# Nanobody binding to integration host factor subunit alpha

The site on integration host factor subunit alpha from Gammaproteobacteria mixes oily and charged chemistry. Its helices and strands present methionine, leucine and phenylalanine beside glutamate, lysine and arginine, so a binder has to cover nonpolar surface without stranding charges away from water.

Target sequence: MALTKADMVEMLYEQLGLNKREAKELVESFFEEVRLALENGRDVKLSGFGNFVLRTKKERPGRNPKTGQEIPISARRVVTFRPGQKLKARVEAYAGNQQ

Starting nanobody: QVQLQESGGGLVAAGGSLRLSCAASGNSLDDYLTGWYRQAPGKERELVASIIDPDLTYYADSVKGRFTISRDNAKNTVYLAMASLKPEDTAVYYCAALDLAAIFLGRSSRKKNGYWGQGTQVTVSS

This is the structural model for those sequences.
Amino acid sequence: MALTKADMVEMLYEQLGLNKREAKELVESFFEEVRLALENGRDVKLSGFGNFVLRTKKERPGRNPKTGQEIPISARRVVTFRPGQKLKARVEAYAGNQQ
Amino acid sequence: QVQLQESGGGLVAAGGSLRLSCAASGNSLDDYLTGWYRQAPGKERELVASIIDPDLTYYADSVKGRFTISRDNAKNTVYLAMASLKPEDTAVYYCAALDLAAIFLGRSSRKKNGYWGQGTQVTVSS
Repeated sequence: MALTKADMVEMLYEQLGLNKREAKELVESFFEEVRLALENGRDVKLSGFGNFVLRTKKERPGRNPKTGQEIPISARRVVTFRPGQKLKARVEAYAGNQQ
Repeated sequence: QVQLQESGGGLVAAGGSLRLSCAASGNSLDDYLTGWYRQAPGKERELVASIIDPDLTYYADSVKGRFTISRDNAKNTVYLAMASLKPEDTAVYYCAALDLAAIFLGRSSRKKNGYWGQGTQVTVSS
């Protein structure tokens, strides 16, 4: 079962006693701030979890496979998530490997 | 595992300023969602402000523009700078921290993930 925003809201309620409205606002505000940072060209660093890193991919040649006509692939900005070491270790341990 | 100690509360005139401190020991606050809460007499405790890192902050509508949360990682301390204080800001202010990874790991983490300080009184006189 996938983790949802609702699961995060419940965690905040259980661990910190936030009412459901406050917890929902906090979760939604967090993701909105992440989105805004990325839209404005800023990486997002979440200590103990991982980083969202922006890269610019340059325009390059492309081709229409049916006609052979050159159609450039436009420059674009992409986002990559880089897990931190703590998260990687937790994920590897879940795969059932024992020390 | 994290121990939190608030300080900086006191009596201040309306329109005044105050800075609360929340010093942490045991673990670095880098990995925590840290926040300030307050509870006025006869009211439920409410979230005032929270911080994950310097660019990821949240403020309750009642304090936006007047309060600023910040974190000093070298001192392992979270601050709440309060300006333009009003009598309705009178409350006990609590610092709390939640392991950031616990939010994303959900129910698979069954250990204690949230920690509270003992509170500091802020009284704003009219």

All structures and all shifts in binding were computed, and none was checked by experiment. Numbering runs sequentially along each chain rather than by an antibody scheme. Replacements were always in the nanobody, each variant being built on and compared with the working design, the best so far.

## Contacts near target R90 and L26

L105->G in CDR3 left predicted binding about unchanged. The leucine had packed against target R90, while glycine had no steady contact, suggesting that this packing contributed little. It was not kept.

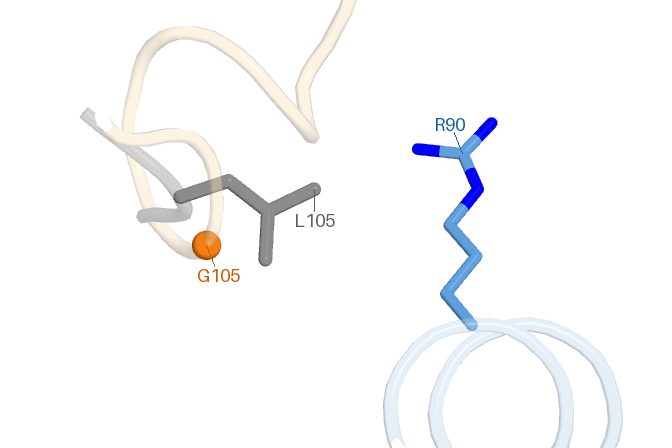
L105->G beside target R90, with the old side chain in gray, the new one in orange and target residues in blue. In every panel, a dashed line is a polar contact in that particular model; the text counts only contacts that most of the models share.

S50->A in CDR2 was predicted to be tolerated, with no real gain. Both side chains only grazed target L26, so the hydroxyl seemed to matter little. Serine stayed.

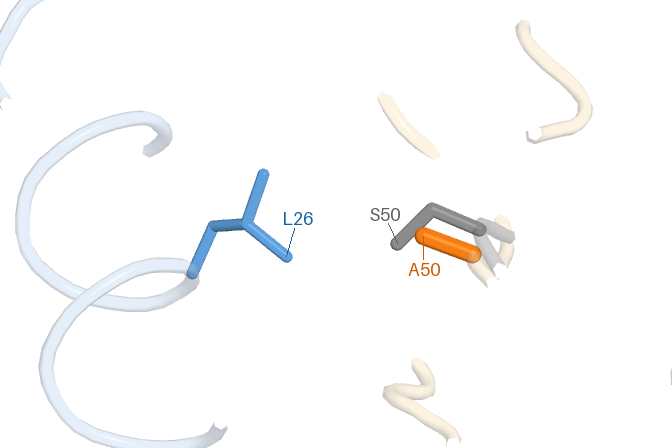
S50->A beside target L26.

L33->R in CDR1 was predicted to bind worse. Leucine had lain at the edge of target L12 and L26, and the variant could not be placed reliably. A long, charged side chain probably suited these nonpolar neighbors poorly.

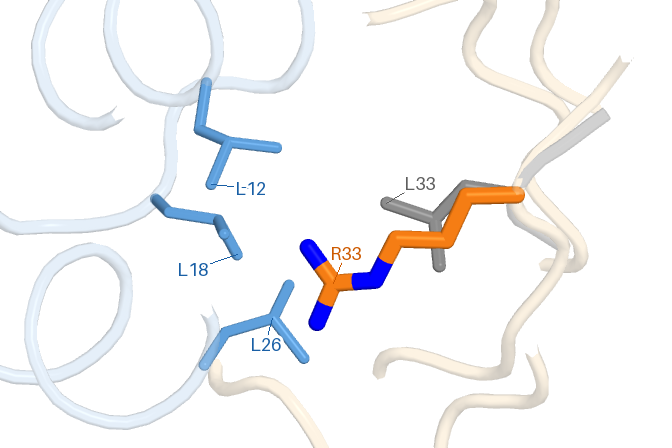
L33->R near target L12, L18 and L26, with the variant laid onto the earlier pose.

## The hydrophobic face and target Q15

L56->F in CDR2 greatly improved predicted binding and entered the working design. Leucine had packed on target F30 and E33, and phenylalanine initially only on E33, which did not explain the gain. Later models also placed the ring against target V34, V44 and L46, suggesting that it covered a nonpolar patch well.

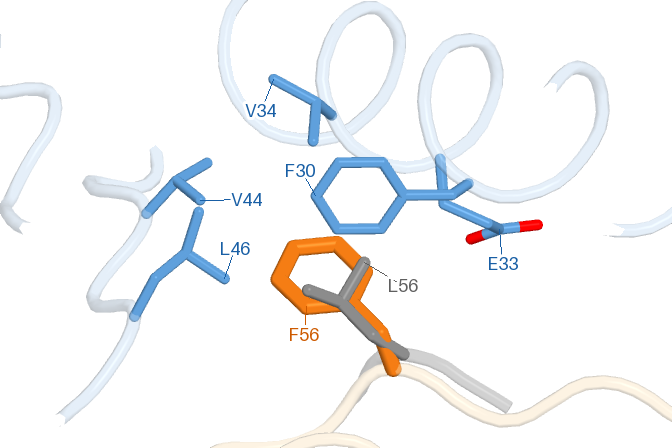
L56->F among target F30, E33, V34, V44 and L46.

I103->L + F104->L + G114->A in CDR3 was predicted to be advantageous, and all three were carried forward. Position 103 still packed on target M8 and L12, while the smaller L104 kept target F30 and F49 but gave up M8 and F31. A114 packed on target Q15 and L16, where glycine had made a backbone hydrogen bond to Q15. The loop may have fitted better overall, but no replacement could be credited alone.

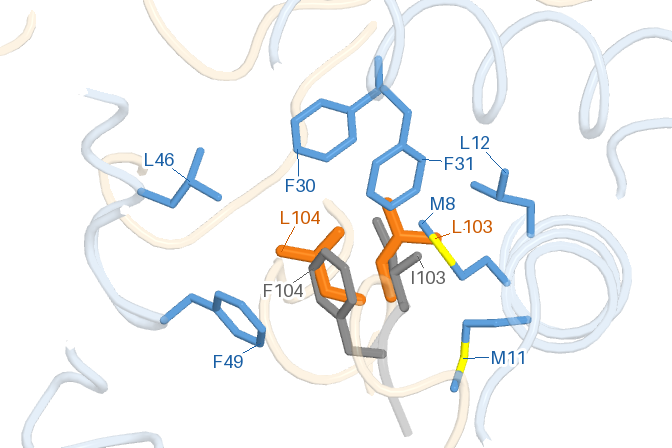
I103->L + F104->L against target M8, M11, L12, F30, F31, L46 and F49.

N113->Y in CDR3 was less likely to bind, by the model. Tyrosine kept the packing and backbone hydrogen bond to target Q15 and added packing on target M11. However, binder D31 lost its hydrogen bonds to target S47 and G48, which may have outweighed the addition.

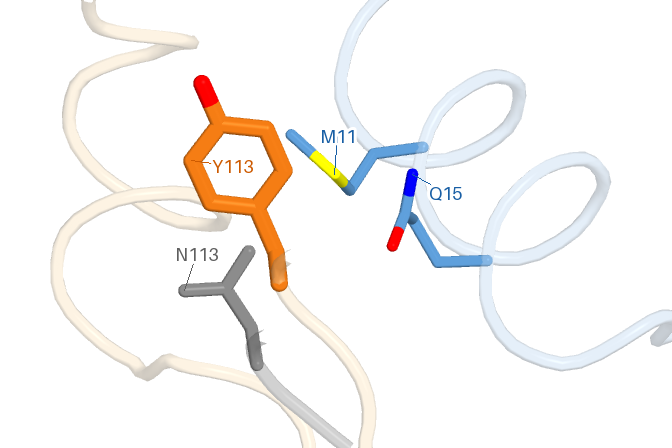
N113->Y beside target M11 and Q15.

L105->G, made on the updated working design, reduced predicted binding. Leucine now packed on target F49, whereas glycine merely brushed target L3, and binder D31 lost its bond to target S47. The leucine had apparently become more useful in the remodeled loop.

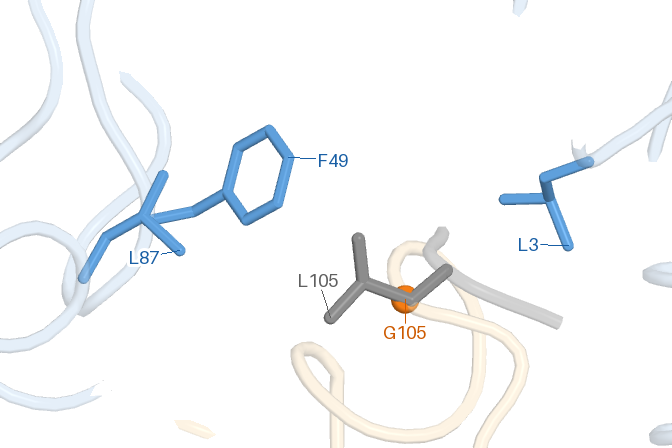
L105->G near target L3, F49 and L87.

D30->L + F56->R + L104->I was predicted to be severely damaging and gave no dependable pose. Binder D30 had hardly reached target S47, but F56 had covered target E33, V34, V44 and L46, and L104 had met target F30 and F49. A charge on the valine patch was a plausible cause, though the effects could not be separated.

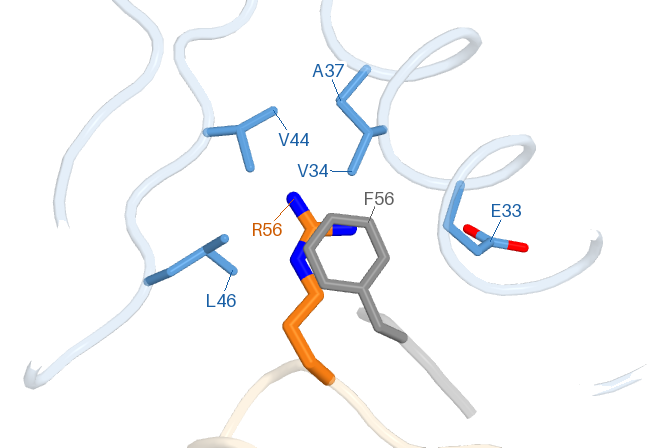
F56->R among target E33, V34, A37, V44 and L46.

## The target's N-terminal region and the S47 loop

G106->R in CDR3 was predicted to bind worse. Glycine had sat loosely by target L3, D7, M8 and M11. Arginine packed on L3 and D7 without a salt bridge, while binder D31 lost its hold on target S47 and G48. The added bulk may have shifted the nanobody.

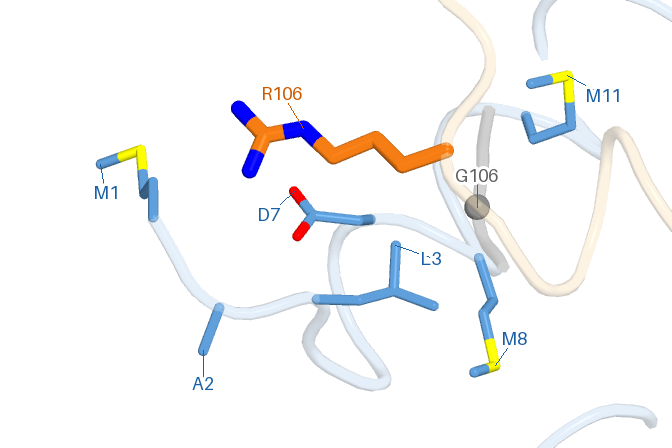
G106->R beside target L3, D7, M8 and M11.

With D31->S + F56->L + A114->L, predicted binding was sharply reduced and the pose became uncertain. Binder D31 had hydrogen-bonded to target S47 and the G48 backbone and formed a salt bridge with K86, which serine could not supply. The variant also undid the favorable ring at 56 and enlarged the residue facing target Q15 and L16, so blame could not be apportioned.

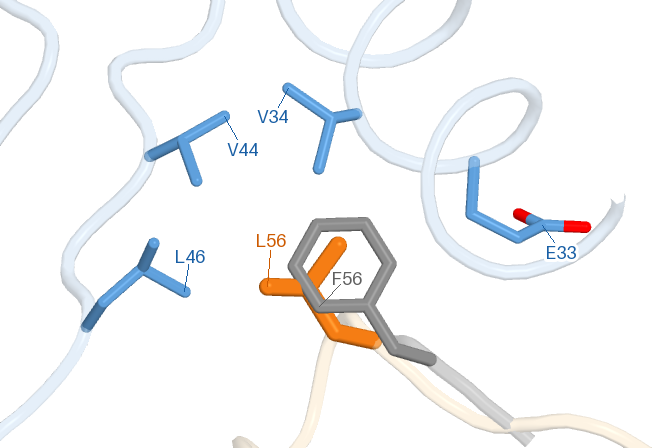
F56->L against target E33, V34, V44 and L46.

L103->T was less likely to bind, by the model. Leucine had packed on target M8 and L12, while threonine met only M11, and binder D31 lost its bonds to target S47 and G48. A short, polar side chain probably covered this oily stretch of helix too poorly.

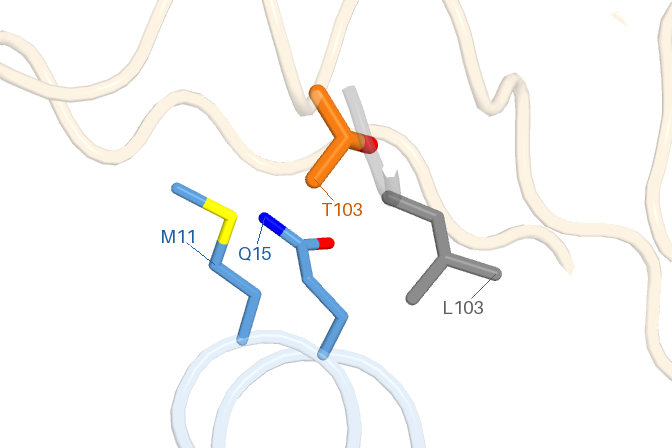
L103->T near target M11 and Q15, with the old binder laid onto the new pose.

## The charged rim and the CDR3 loop

Y58->F + D99->N + A101->L was predicted to be damaging. In CDR2, F58 still packed on target E25, L26 and S29 but lacked the hydroxyl that had bonded to E25. In CDR3, neutral N99 lost the salt bridge to target R90. L101 extended alanine's packing on R90 to target F49 and L87, apparently too little to offset the polar losses.

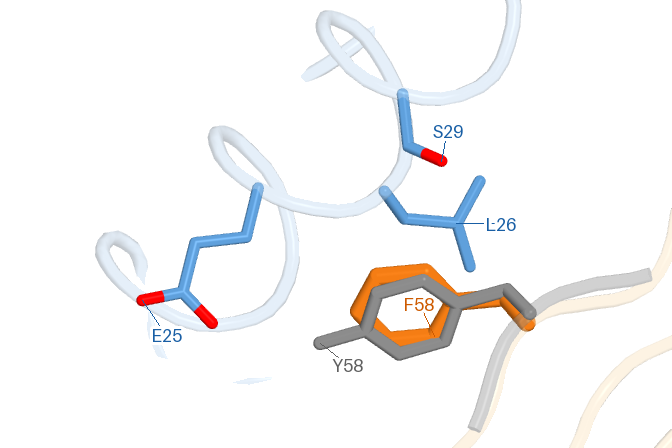
Y58->F against target E25, L26 and S29.

D99->W + L100->R + L104->M also reduced predicted binding. W99 traded the salt bridge to target R90 for packing, and R100 exchanged packing on target L46 for a hydrogen bond to the S47 backbone. M104 retained target F30 and F49. The lost charge pair and nonpolar cover were plausible costs, though neither was isolated.

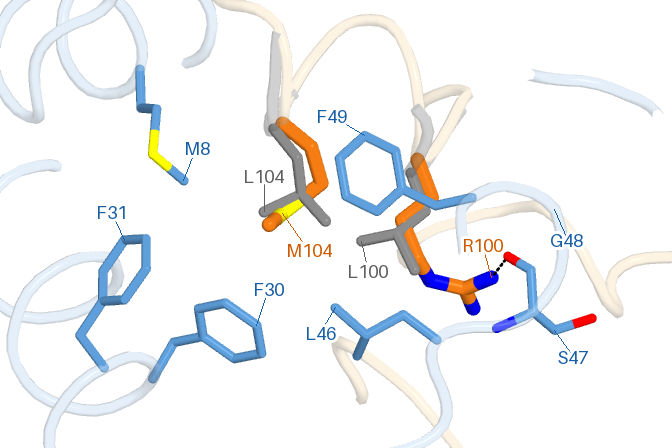
L100->R + L104->M near target F30, L46, S47, G48 and F49.

G106->F was predicted to bind worse. The ring packed on target Y94, away from glycine's loose neighbors, and binder D31 again lost its bonds to target S47 and G48. Since arginine had done similar harm, the position seemed to need glycine's small size or flexibility.

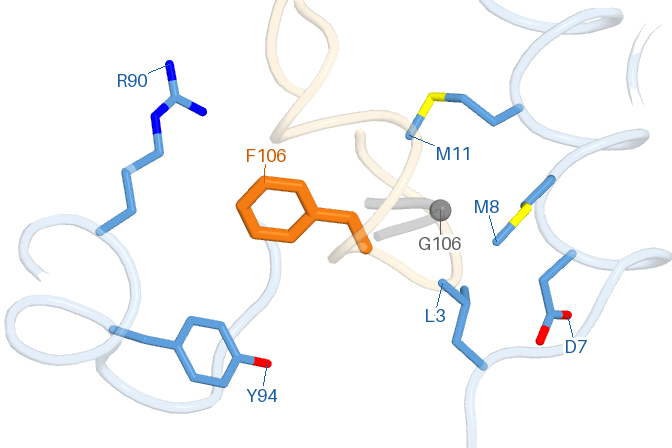
G106->F with target L3, D7, M8, M11, R90 and Y94.

S50->A + L104->E + K112->L was far less likely to bind, by the model, and had no reliable pose. Binder S50 and K112 had only skimmed target L26 and Q15, respectively, and S50->A had earlier been neutral. The likeliest culprit was a carboxylate where L104 had packed on target F30 and F49, since burying an unpaired charge is costly.

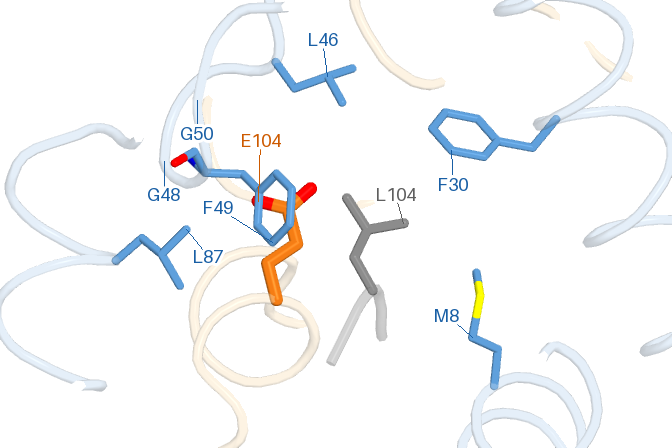
L104->E near target M8, F30, L46 and F49, with the variant laid onto the earlier pose.

D30->S + L105->G + N113->Y improved predicted binding and became the working design. In CDR1, S30 hydrogen-bonded to target S47, which aspartate had scarcely reached. G105 gave up packing on target F49, while Y113 added target M11 and kept Q15. The latter two replacements had each been predicted to be damaging alone, and D30->S was never tried alone. One interpretation was that, with S30 also holding the S47 loop, binder D31 kept its bonds there and tyrosine's packing could pay off.

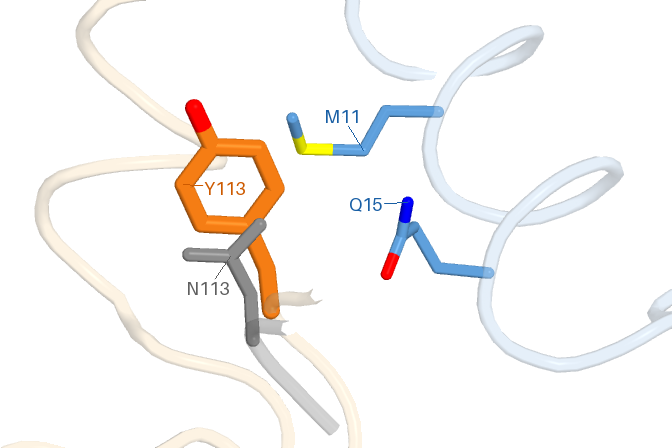
N113->Y against target M11 and Q15.

## What the target wants from a binder

The best design overall carried D30->S + L56->F + I103->L + F104->L + L105->G + N113->Y + G114->A. It had a confidently modeled interface and was predicted to bind far better than the start.

Final nanobody: QVQLQESGGGLVAAGGSLRLSCAASGNSLSDYLTGWYRQAPGKERELVASIIDPDFTYYADSVKGRFTISRDNAKNTVYLAMASLKPEDTAVYYCAALDLAALLGGRSSRKKYAYWGQGTQVTVSS

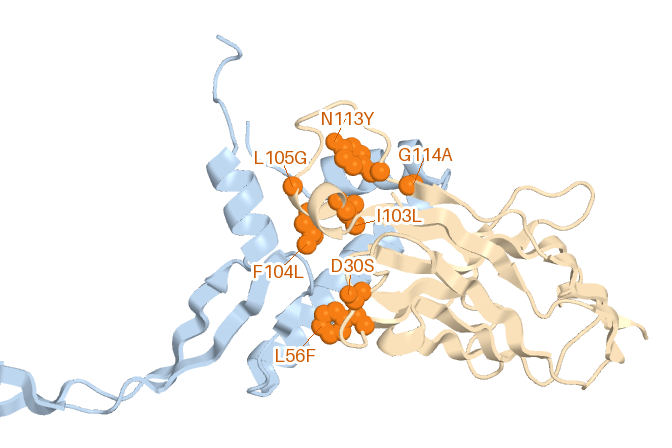
The final complex, with the target in pale blue, the binder in pale orange and side chains that differ from the start as orange spheres.

The predictions favored a nonpolar center. Phenylalanine at binder position 56, against target F30, E33, V34 and V44, gave the clearest single gain. Leucines at binder 103 and 104 suited target M8, M11, L12, F30 and F49, while binder L98, A114 and W116 covered target L16.

Around that center, the favored design kept matched polar partners: binder S30 and D31 at the target's S47 loop, Y58 at target E25, D99 at target R90, and R107, never varied, at target E10 and E14. The backbones of binder 113 and 114 bonded to target Q15.

The predictions disfavored arginine at binder 33, threonine at 103, bulk at 106, and combinations that put charge at 56 or 104 or removed it from 31 or 99. Added packing often went with worse predicted binding when D31's hydrogen bonds were lost. Glycine at 105 and tyrosine at 113 were favored only together with serine at 30.